The target is an ABM domain-containing protein from the fungal order Agaricales, possibly a single domain of it. Its site combines a largely hydrophobic helical surface, a neighbouring strand and loops that include the N-terminus.

Target sequence: MGGFEDVPAQTKSGRVITVATLKINPGKEAYFEELITTTKNHALSDKEPGTFTYRTTRVLDKNGKPTGEYIIFEEYAGKAGFQEHAAQPPLQAIMAEKDVIASINLEFADEF

The binder is a nanobody with this starting sequence: QVQLVESGGGLVQAEGSLRLSCLVSGDVPFSFNVGWYRQAPGKQREFVARILLFDFINYADSVRGRFTISKDNSKKTLYLQMGSLQPEDTAVYYCRLAGRNDYWGQGTQVTVSS

Predicted complex (target, then binder):
Amino acid sequence: MGGFEDVPAQTKSGRVITVATLKINPGKEAYFEELITTTKNHALSDKEPGTFTYRTTRVLDKNGKPTGEYIIFEEYAGKAGFQEHAAQPPLQAIMAEKDVIASINLEFADEF
Amino acid sequence: QVQLVESGGGLVQAEGSLRLSCLVSGDVPFSFNVGWYRQAPGKQREFVARILLFDFINYADSVRGRFTISKDNSKKTLYLQMGSLQPEDTAVYYCRLAGRNDYWGQGTQVTVSS
């Protein structure tokens, strides 16, 4: 599995913090929420000791209504923890879906 | 300035092959969602293939097994190798970079003659 070239090799905190922003195809939101909830539960279990934070959120409009966009807040034991998470079956199942995710952006941060 | 420039289109006979390239320039992440779309005359633009984060690849059913998407991160170039081409593949092919912002190229014409 490749595609980790943009993941920081080192951070001052020793952790890789990610903010994933996803836009989901209209009509696929409930299915995505099922898939990402499975991923979250797995990520926060003893099976992924290198995952410290995995928070799934719906983006809201000015009236507090979900927009169909999602932000996932994640924190890992370095690049290795991120890579271990990326290899897990629940995440791979989401990434194999061709009709669910419209777009993804990933940003990395370091806590101070 | 972000710019996407497609090349490699042209006229080819049915069952032939063609390789498209898309050069991405500008200060933009290249690795999260890059792909190819196409638009035939009188039709809506449709998805062809994409590379997502972790190098996951998706193909439209109509091209799976015939087309291969790839990229070169050092050159910030996206490729589409198209084989076993049919007249139905005739379209303008567009490169797309879909991340925080959505960027499209101007397109390259592919024409498959019978």
């Amino acid at each position: 599995m490749g595609g980790f070239e943009d993941v920081p090799a080192q951070t001052k905190s020793g952790r890789v913090i990610t903010v994933a922003t996803l836009k989901i195809n209209p009509g696929k939101e409930a299915y995505f929420e099922e898939l990402i909830t499975t991923t979250k539960n797995h990520a926060l279990s003893d099976k992924e000791p290198g995952t410290f934070t995995y928070r799934t959120t719906r983006v809201l409009d000015k009236n507090g209504k979900p927009t169909g966009e999602y932000i996932i807040f994640e924190e890992y034991a370095g690049k290795a923890g991120f890579q271990e998470h990326a290899a897990q079956p629940p995440l791979q199942a989401i990434m194999a879906e061709k009709d669910v995710i419209a777009s993804i952006n990933l940003e990395f941060a370091d806590e101070f | 300035q972000v710019q996407l420039v497609e090349s490699g289109g042209g006229l080819v006979q049915a069952e032939g092959s063609l390789r498209l390239s898309c050069l991405v320039s500008g200060d933009v992440p290249f690795s999260f969602n890059v792909g190819w779309y196409r638009q035939a005359p009188g039709k809506q633009r449709e998805f062809v293939a994409r590379i997502l984060l972790f190098d996951f690849i998706n193909y439209a059913d109509s091209v799976r097994g015939r087309f291969t998407i790839s990229k070169d991160n050092s050159k910030k170039t996206l490729y589409l190798q198209m084989g076993s081409l049919q007249p139905e593949d005739t379209a303008v092919y567009y490169c797309r970079l879909a991340g925080r912002n959505d960027y499209w190229g101007q397109g390259t014409q592919v024409t498959v003659s019978s």

Numbering runs sequentially along each chain and follows no antibody scheme. Binding has not been measured, and all structures and effects here are computational predictions. Each step mutates the binder and is compared with the baseline, the best design so far.

## Step 1: Arg100Asn

Once Arg100Asn is made, the binder is predicted to grip the target far more loosely than the baseline does. In CDR3, Arg100 forms a salt bridge with target Glu107. Asparagine is shorter and neutral, and the variant cannot be placed reliably, which suggests that the charge pair matters.

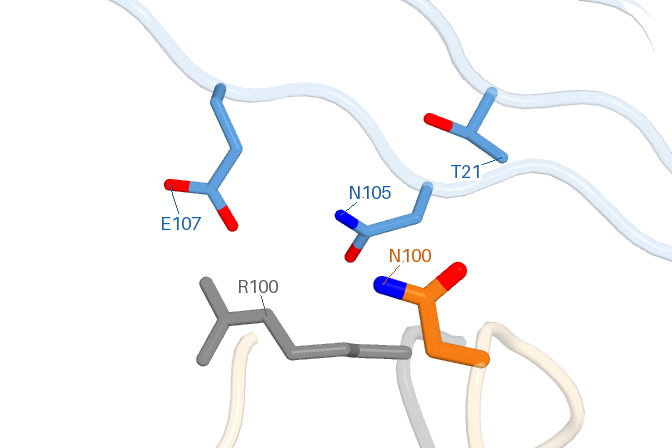
Arg100Asn, with the old side chain in gray, the new in orange, and target Thr21, Asn105 and Glu107 in blue. In every panel, a dashed line is a polar contact in that particular model; the discussion ignores those that don't recur across predictions.

## Step 2: Leu52Arg/Gly99Thr

Leu52Arg/Gly99Thr renders the binder much less potent in predicted binding. Leu52 in CDR2 rests against target Met95, while Gly99 in CDR3 grazes target Ile104 and Asn105. No dependable binding mode emerges for the variant. A charge in a hydrophobic patch is a plausible cause, but this step cannot separate the mutations.

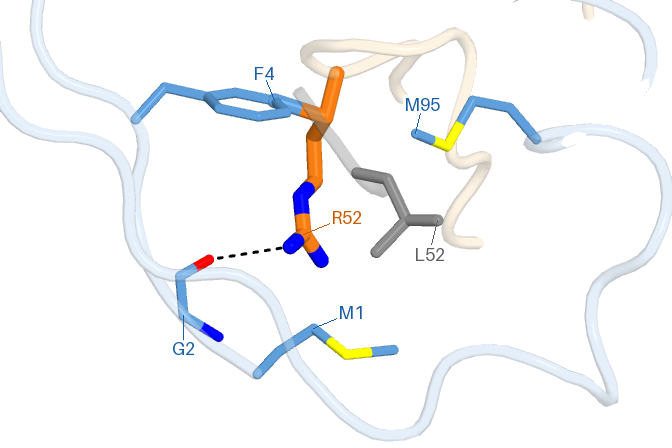
Leu52Arg with target Met1, Gly2, Phe4 and Met95.

## Step 3: Arg50Phe/Arg100Asn

For Arg50Phe/Arg100Asn, the computed verdict is a severely impaired binder. Arg50 in CDR2 hydrogen-bonds to the backbone of target Ile101, which a phenyl ring cannot do. The variant also lacks the charge that pairs with target Glu107, and its position on the target is uncertain.

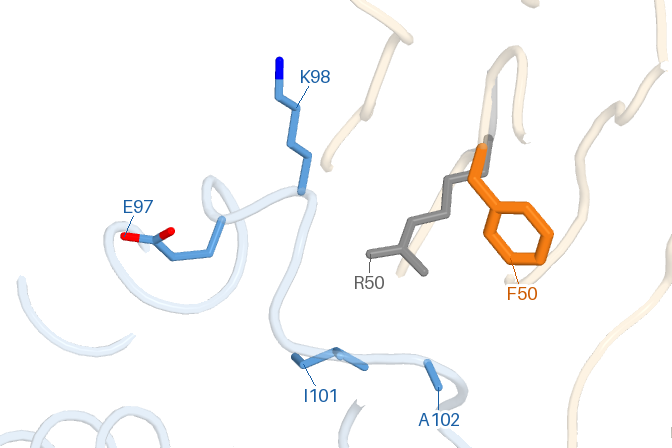
Arg50Phe, laid onto the earlier design's pose, with target Glu97, Lys98, Ile101 and Ala102.

## Step 4: Arg50Val

Arg50Val is predicted to be strongly affinity-lowering. Valine's short, nonpolar side chain cannot bond to the backbone of target Ile101, and no convincing complex forms. Losing the binder's Arg50 is therefore costly even with Arg100 intact.

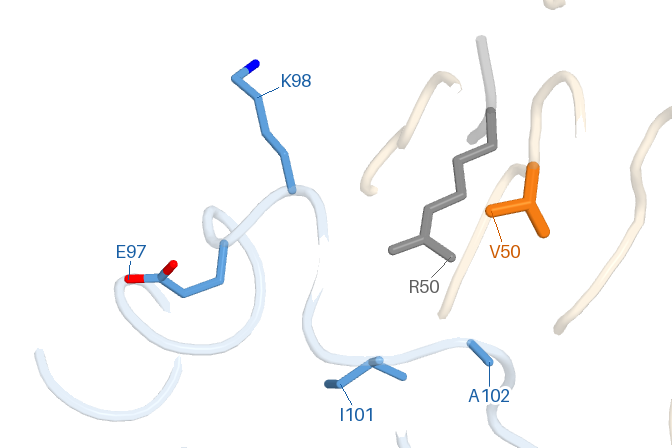
Arg50Val with target Glu97, Lys98, Ile101 and Ala102.

## Step 5: Leu52Ile

The Leu52Ile variant is a keeper, predicted to bind far better, and becomes the baseline. Where leucine meets target Met95, isoleucine settles against target Ile101 and Ile104. Branching closer to the backbone may suit this hydrophobic surface better.

Elsewhere, binder Phe47 gains packing against target Lys98, while binder Arg50 and Asn58 gain hydrogen bonds to the target backbone at Glu97 and Met95, respectively. A small change of shape appears to help seat the surrounding residues.

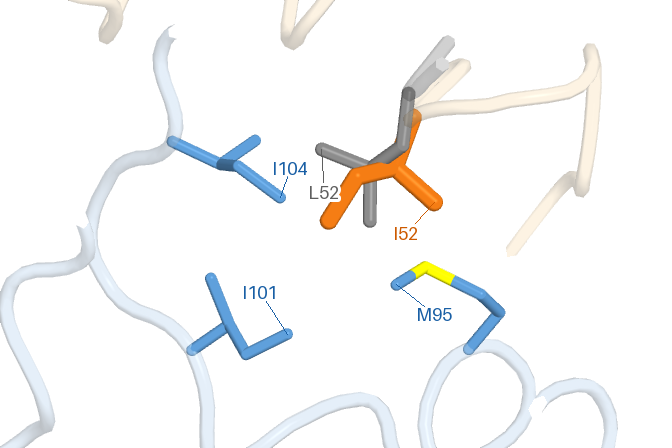
Leu52Ile with target Met95, Ile101 and Ile104.

## Step 6: Phe32Ala/Phe56Ser

With Phe32Ala/Phe56Ser, the binder is expected to hold the target far more loosely. Phe32 in CDR1 covers target Ile104, Asn105 and Leu106, whereas alanine only brushes Gly2 and Ile104. Phe56 in CDR2 meets target Met1, Gln92 and Met95, of which serine retains Met95.

The binder shifts, bringing its Phe30 against target Met1 but losing other contacts, including the hydrogen bond from its Ser31 to target Asp6. Removing both rings probably takes away too much packing surface.

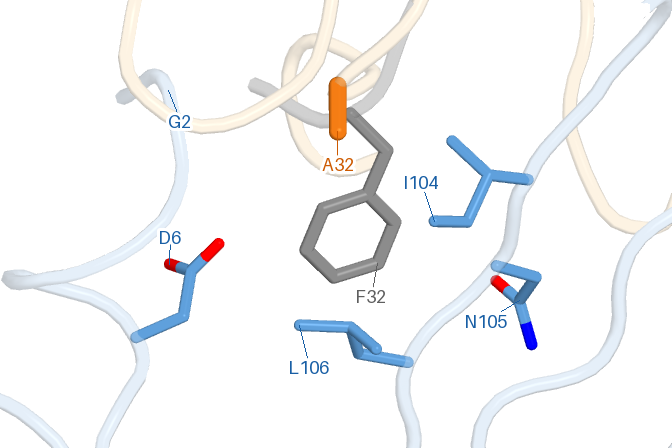
Phe32Ala with target Gly2, Asp6, Ile104, Asn105 and Leu106.

## Step 7: Phe32Trp/Ala98Leu

Phe32Trp/Ala98Leu leaves the modelled binder much less potent. Ala98 in CDR3 sits against target Ser103 and makes a backbone-to-backbone hydrogen bond with target Ile104, on the strand that binder Phe32 also covers. The variant has no trustworthy placement, perhaps because the larger side chains crowd this close approach.

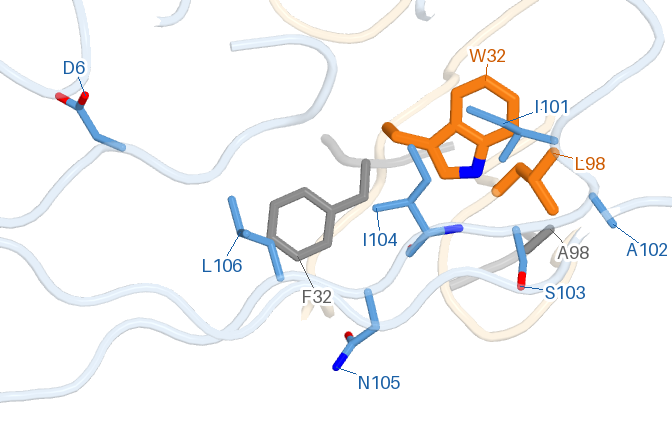
Phe32Trp/Ala98Leu with target Asp6 and Ile101 through Leu106.

## Step 8: Gly99Thr

The predicted verdict on Gly99Thr is an improved binder, and the mutation is carried forward. Like glycine, threonine only skims target Ser103, Ile104 and Asn105, so contacts do not explain the gain. It may restrain CDR3. The result also points to Leu52Arg as the problem in step 2, although the baseline differs.

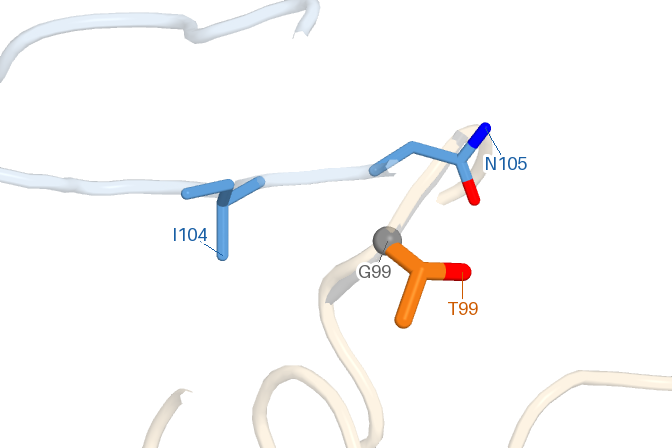
Gly99Thr with target Ile104 and Asn105.

## Step 9: Phe32Leu

Phe32Leu is computed to be affinity-lowering. In this baseline the ring contacts target Asp6, Ile104, Asn105 and Leu106. Leucine keeps only Asn105 and Leu106, and binder Ser31 loses its hydrogen bond to target Asp6. A like-charge approach between binder Asp55 and target Glu5 also disappears, apparently without making up for the reduced coverage.

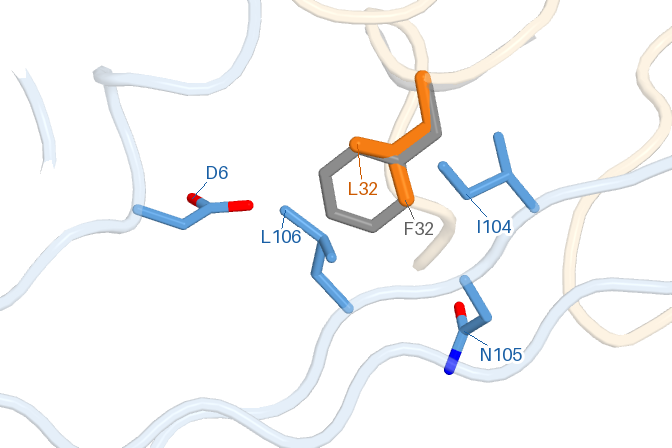
Phe32Leu with target Asp6, Ile104, Asn105 and Leu106.

## Step 10: Arg50Phe

The Arg50Phe variant is dropped, with far worse predicted binding. Arg50 now donates hydrogen bonds to the target backbone at Glu97 and Ile101. Phenylalanine offers bulk without side-chain donors, and the complex can no longer be modelled with confidence.

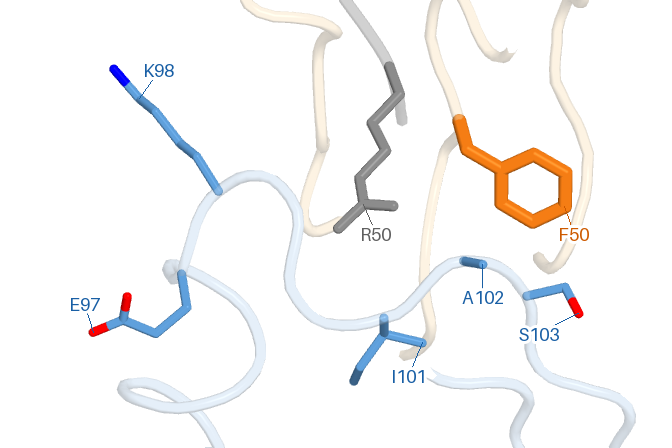
Arg50Phe with target Glu97, Lys98, Ile101, Ala102 and Ser103.

## Step 11: Leu53Phe

After Leu53Phe, the predicted grip is far looser than the baseline's. Leu53 in CDR2 touches target Met95 and Leu106, and phenylalanine additionally reaches Phe82, Ala86 and Leu91. However, binder Phe54 loses target Leu91, and binder Asp55 loses its hydrogen bond to the backbone of target Gly3. The new ring seems to compete for a surface its neighbour already occupies.

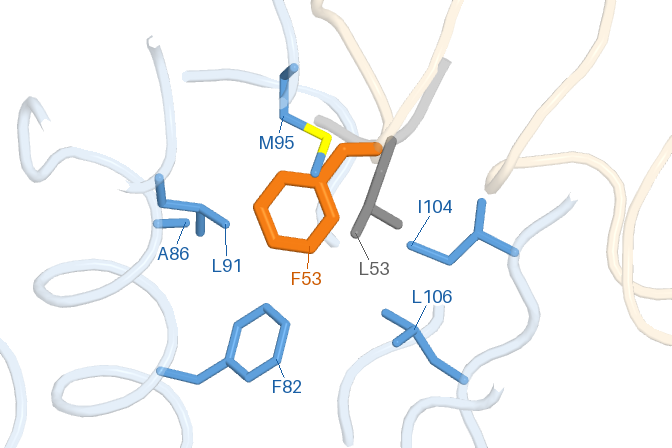
Leu53Phe with target Phe82, Ala86, Leu91, Met95, Ile104 and Leu106.

## Step 12: Ile52Trp

Ile52Trp is predicted to make the binder far less potent. Tryptophan retains isoleucine's current partners, target Met95, Ile101 and Ile104, and adds Ser103. Binder Leu53 and Arg100 gain contacts too. Yet binder Phe32 parts from target Asn105, binder Phe47 from target Lys98, and binder Asn33 loses its hydrogen bond to the backbone of target Ala102. The bulky indole probably disturbs the surrounding fit.

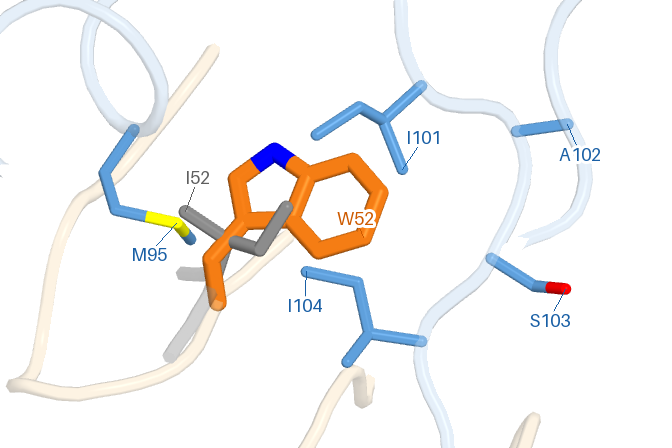
Ile52Trp with target Met95 and Ile101 through Ile104.

## Step 13: Phe56Asn/Tyr59Ile

For Phe56Asn/Tyr59Ile, the computed verdict is an improved binder, and both CDR2 mutations join the baseline. Asn56 keeps target Met95 while giving up Met1 and Gln92. Tyr59 hardly reaches target Lys98, whereas Ile59 hydrogen-bonds to it through its own backbone, suggesting a subtle repositioning. Neither mutation can be credited alone, but the ring at position 56 is dispensable in this combination.

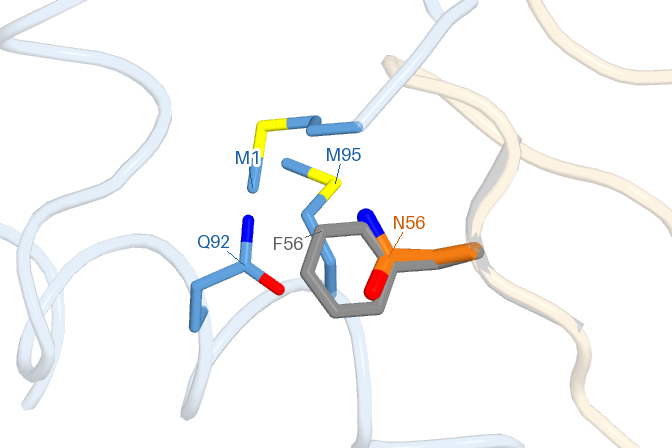
Phe56Asn with target Met1, Gln92 and Met95.

## Step 14: Arg50Gly

Arg50Gly is modelled as sharply affinity-lowering. The bonds to the target backbone at Glu97 and Ile101 vanish, and glycine makes no lasting contact. Binder Phe32, Phe47 and Asn58 also lose their respective interactions with target Asp6, Lys98 and Met95, suggesting that the arginine steadies the wider interface.

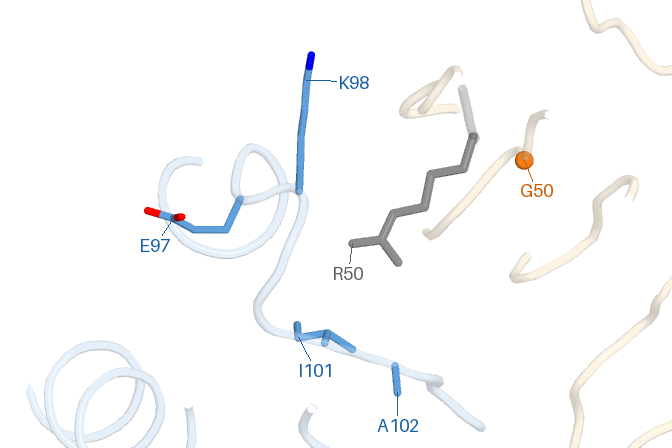
Arg50Gly with target Glu97, Lys98, Ile101 and Ala102.

## Step 15: Thr99Ser

The Thr99Ser variant brings no real gain or loss in predicted binding, so threonine stays. In this baseline, the backbone of Thr99 hydrogen-bonds to target Ser103, while serine instead leans on target Asn105. Threonine's extra methyl group appears unnecessary.

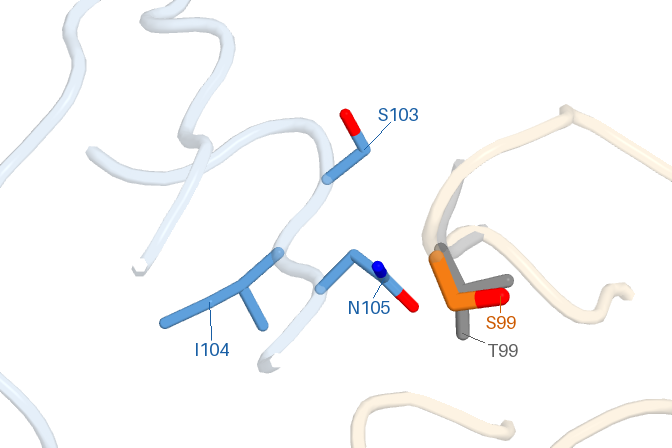
Thr99Ser with target Ser103, Ile104 and Asn105.

## Step 16: Phe32Trp

Once Phe32Trp is made, the binder is expected to grip more loosely. Tryptophan keeps target Asp6 and Leu106 but loses Ile104 and Asn105, and the backbone of binder Ile59 no longer bonds to target Lys98. Since leucine also falls short, this surface seems to favor phenylalanine's particular size and shape.

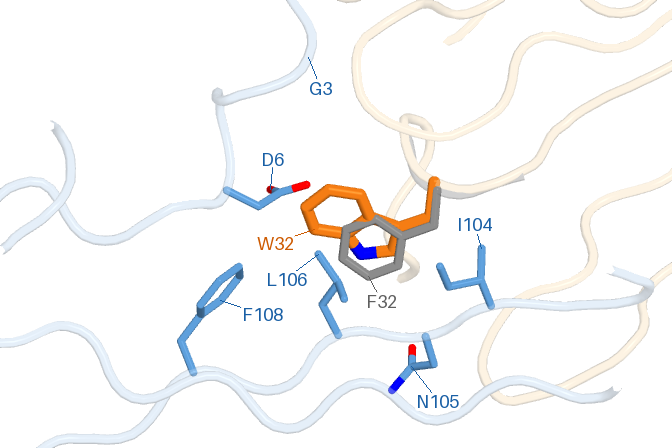
Phe32Trp with target Gly3, Asp6, Ile104, Asn105, Leu106 and Phe108.

## Step 17: Phe54Met

Phe54Met renders the binder less potent in the prediction. Phe54 in CDR2 spans the target's N-terminal Met1 and Phe4 and its helical Phe82, Ala86 and Leu91. Methionine lets go of target Met1 and Leu91, probably because a slender, flexible chain fills this hydrophobic space less fully than a ring.

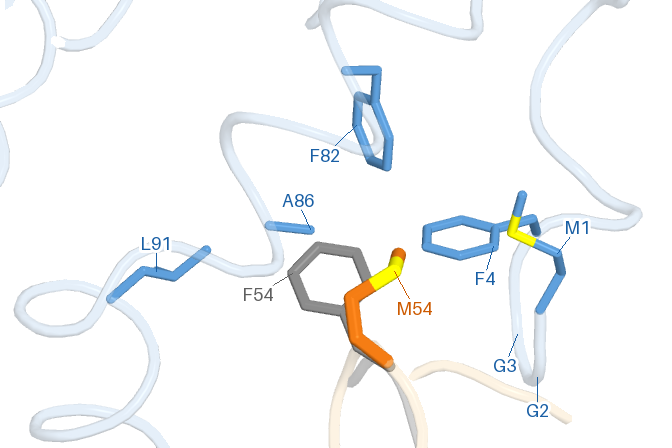
Phe54Met with target Met1 through Phe4, Phe82, Ala86 and Leu91.

## Step 18: Asn33Glu/Arg100Asn

The predicted verdict on Asn33Glu/Arg100Asn is a greatly impaired binder. Asn33 in CDR1 hydrogen-bonds to the backbone of target Ala102, whereas glutamate merely grazes that strand. Asn100 still touches target Asn105 but lacks the salt bridge to Glu107. Binder Arg96 picks up a bond to the backbone of target Ala102, yet binder Ala98 loses its backbone pairing with target Ile104. Either mutation may contribute, though Arg100Asn alone is damaging in step 1.

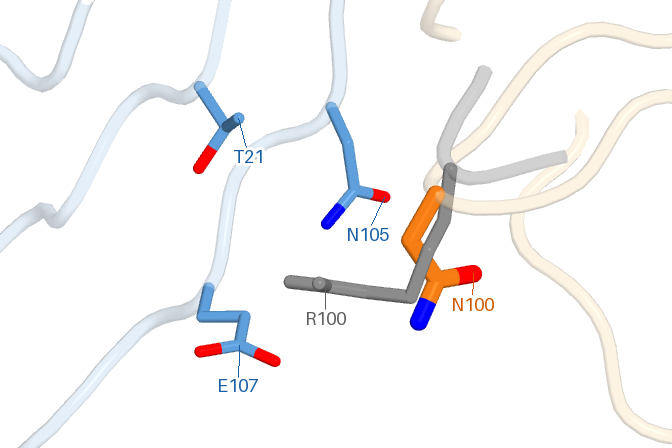
Arg100Asn with target Thr21, Asn105 and Glu107.

## What the target wants

The best design is the baseline from step 13, carrying Leu52Ile/Phe56Asn/Tyr59Ile/Gly99Thr. It is predicted to bind far better than the starting design, through a confidently modelled interface.

Final sequence: QVQLVESGGGLVQAEGSLRLSCLVSGDVPFSFNVGWYRQAPGKQREFVARIILFDNINIADSVRGRFTISKDNSKKTLYLQMGSLQPEDTAVYYCRLATRNDYWGQGTQVTVSS

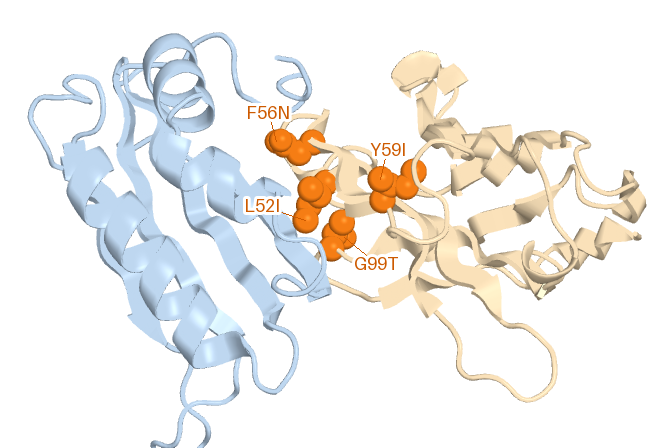
The final complex, with the target in pale blue, the binder in pale orange and side chains that differ from the start as orange spheres.

The predictions favor a binder with a closely fitted hydrophobic centre: Ile52 and Leu53 against target Met95 and Ile104, Phe54 between the target's N-terminus and helical surface, and Phe32 across its strand. Around that centre they favor specific polar groups, above all binder Arg50 for the target backbone at Glu97 and Ile101, and binder Arg100 for target Glu107.

At binder position 99, threonine and serine serve about equally. Asn56 and Ile59 are supported only as a pair, and Asn33 and a small Ala98 look worth retaining, though neither is tested alone. The predictions argue against replacing either arginine, putting aromatic bulk at 52 or 53, resizing Phe32, removing the ring at 54 and, less certainly, placing a charge at 52.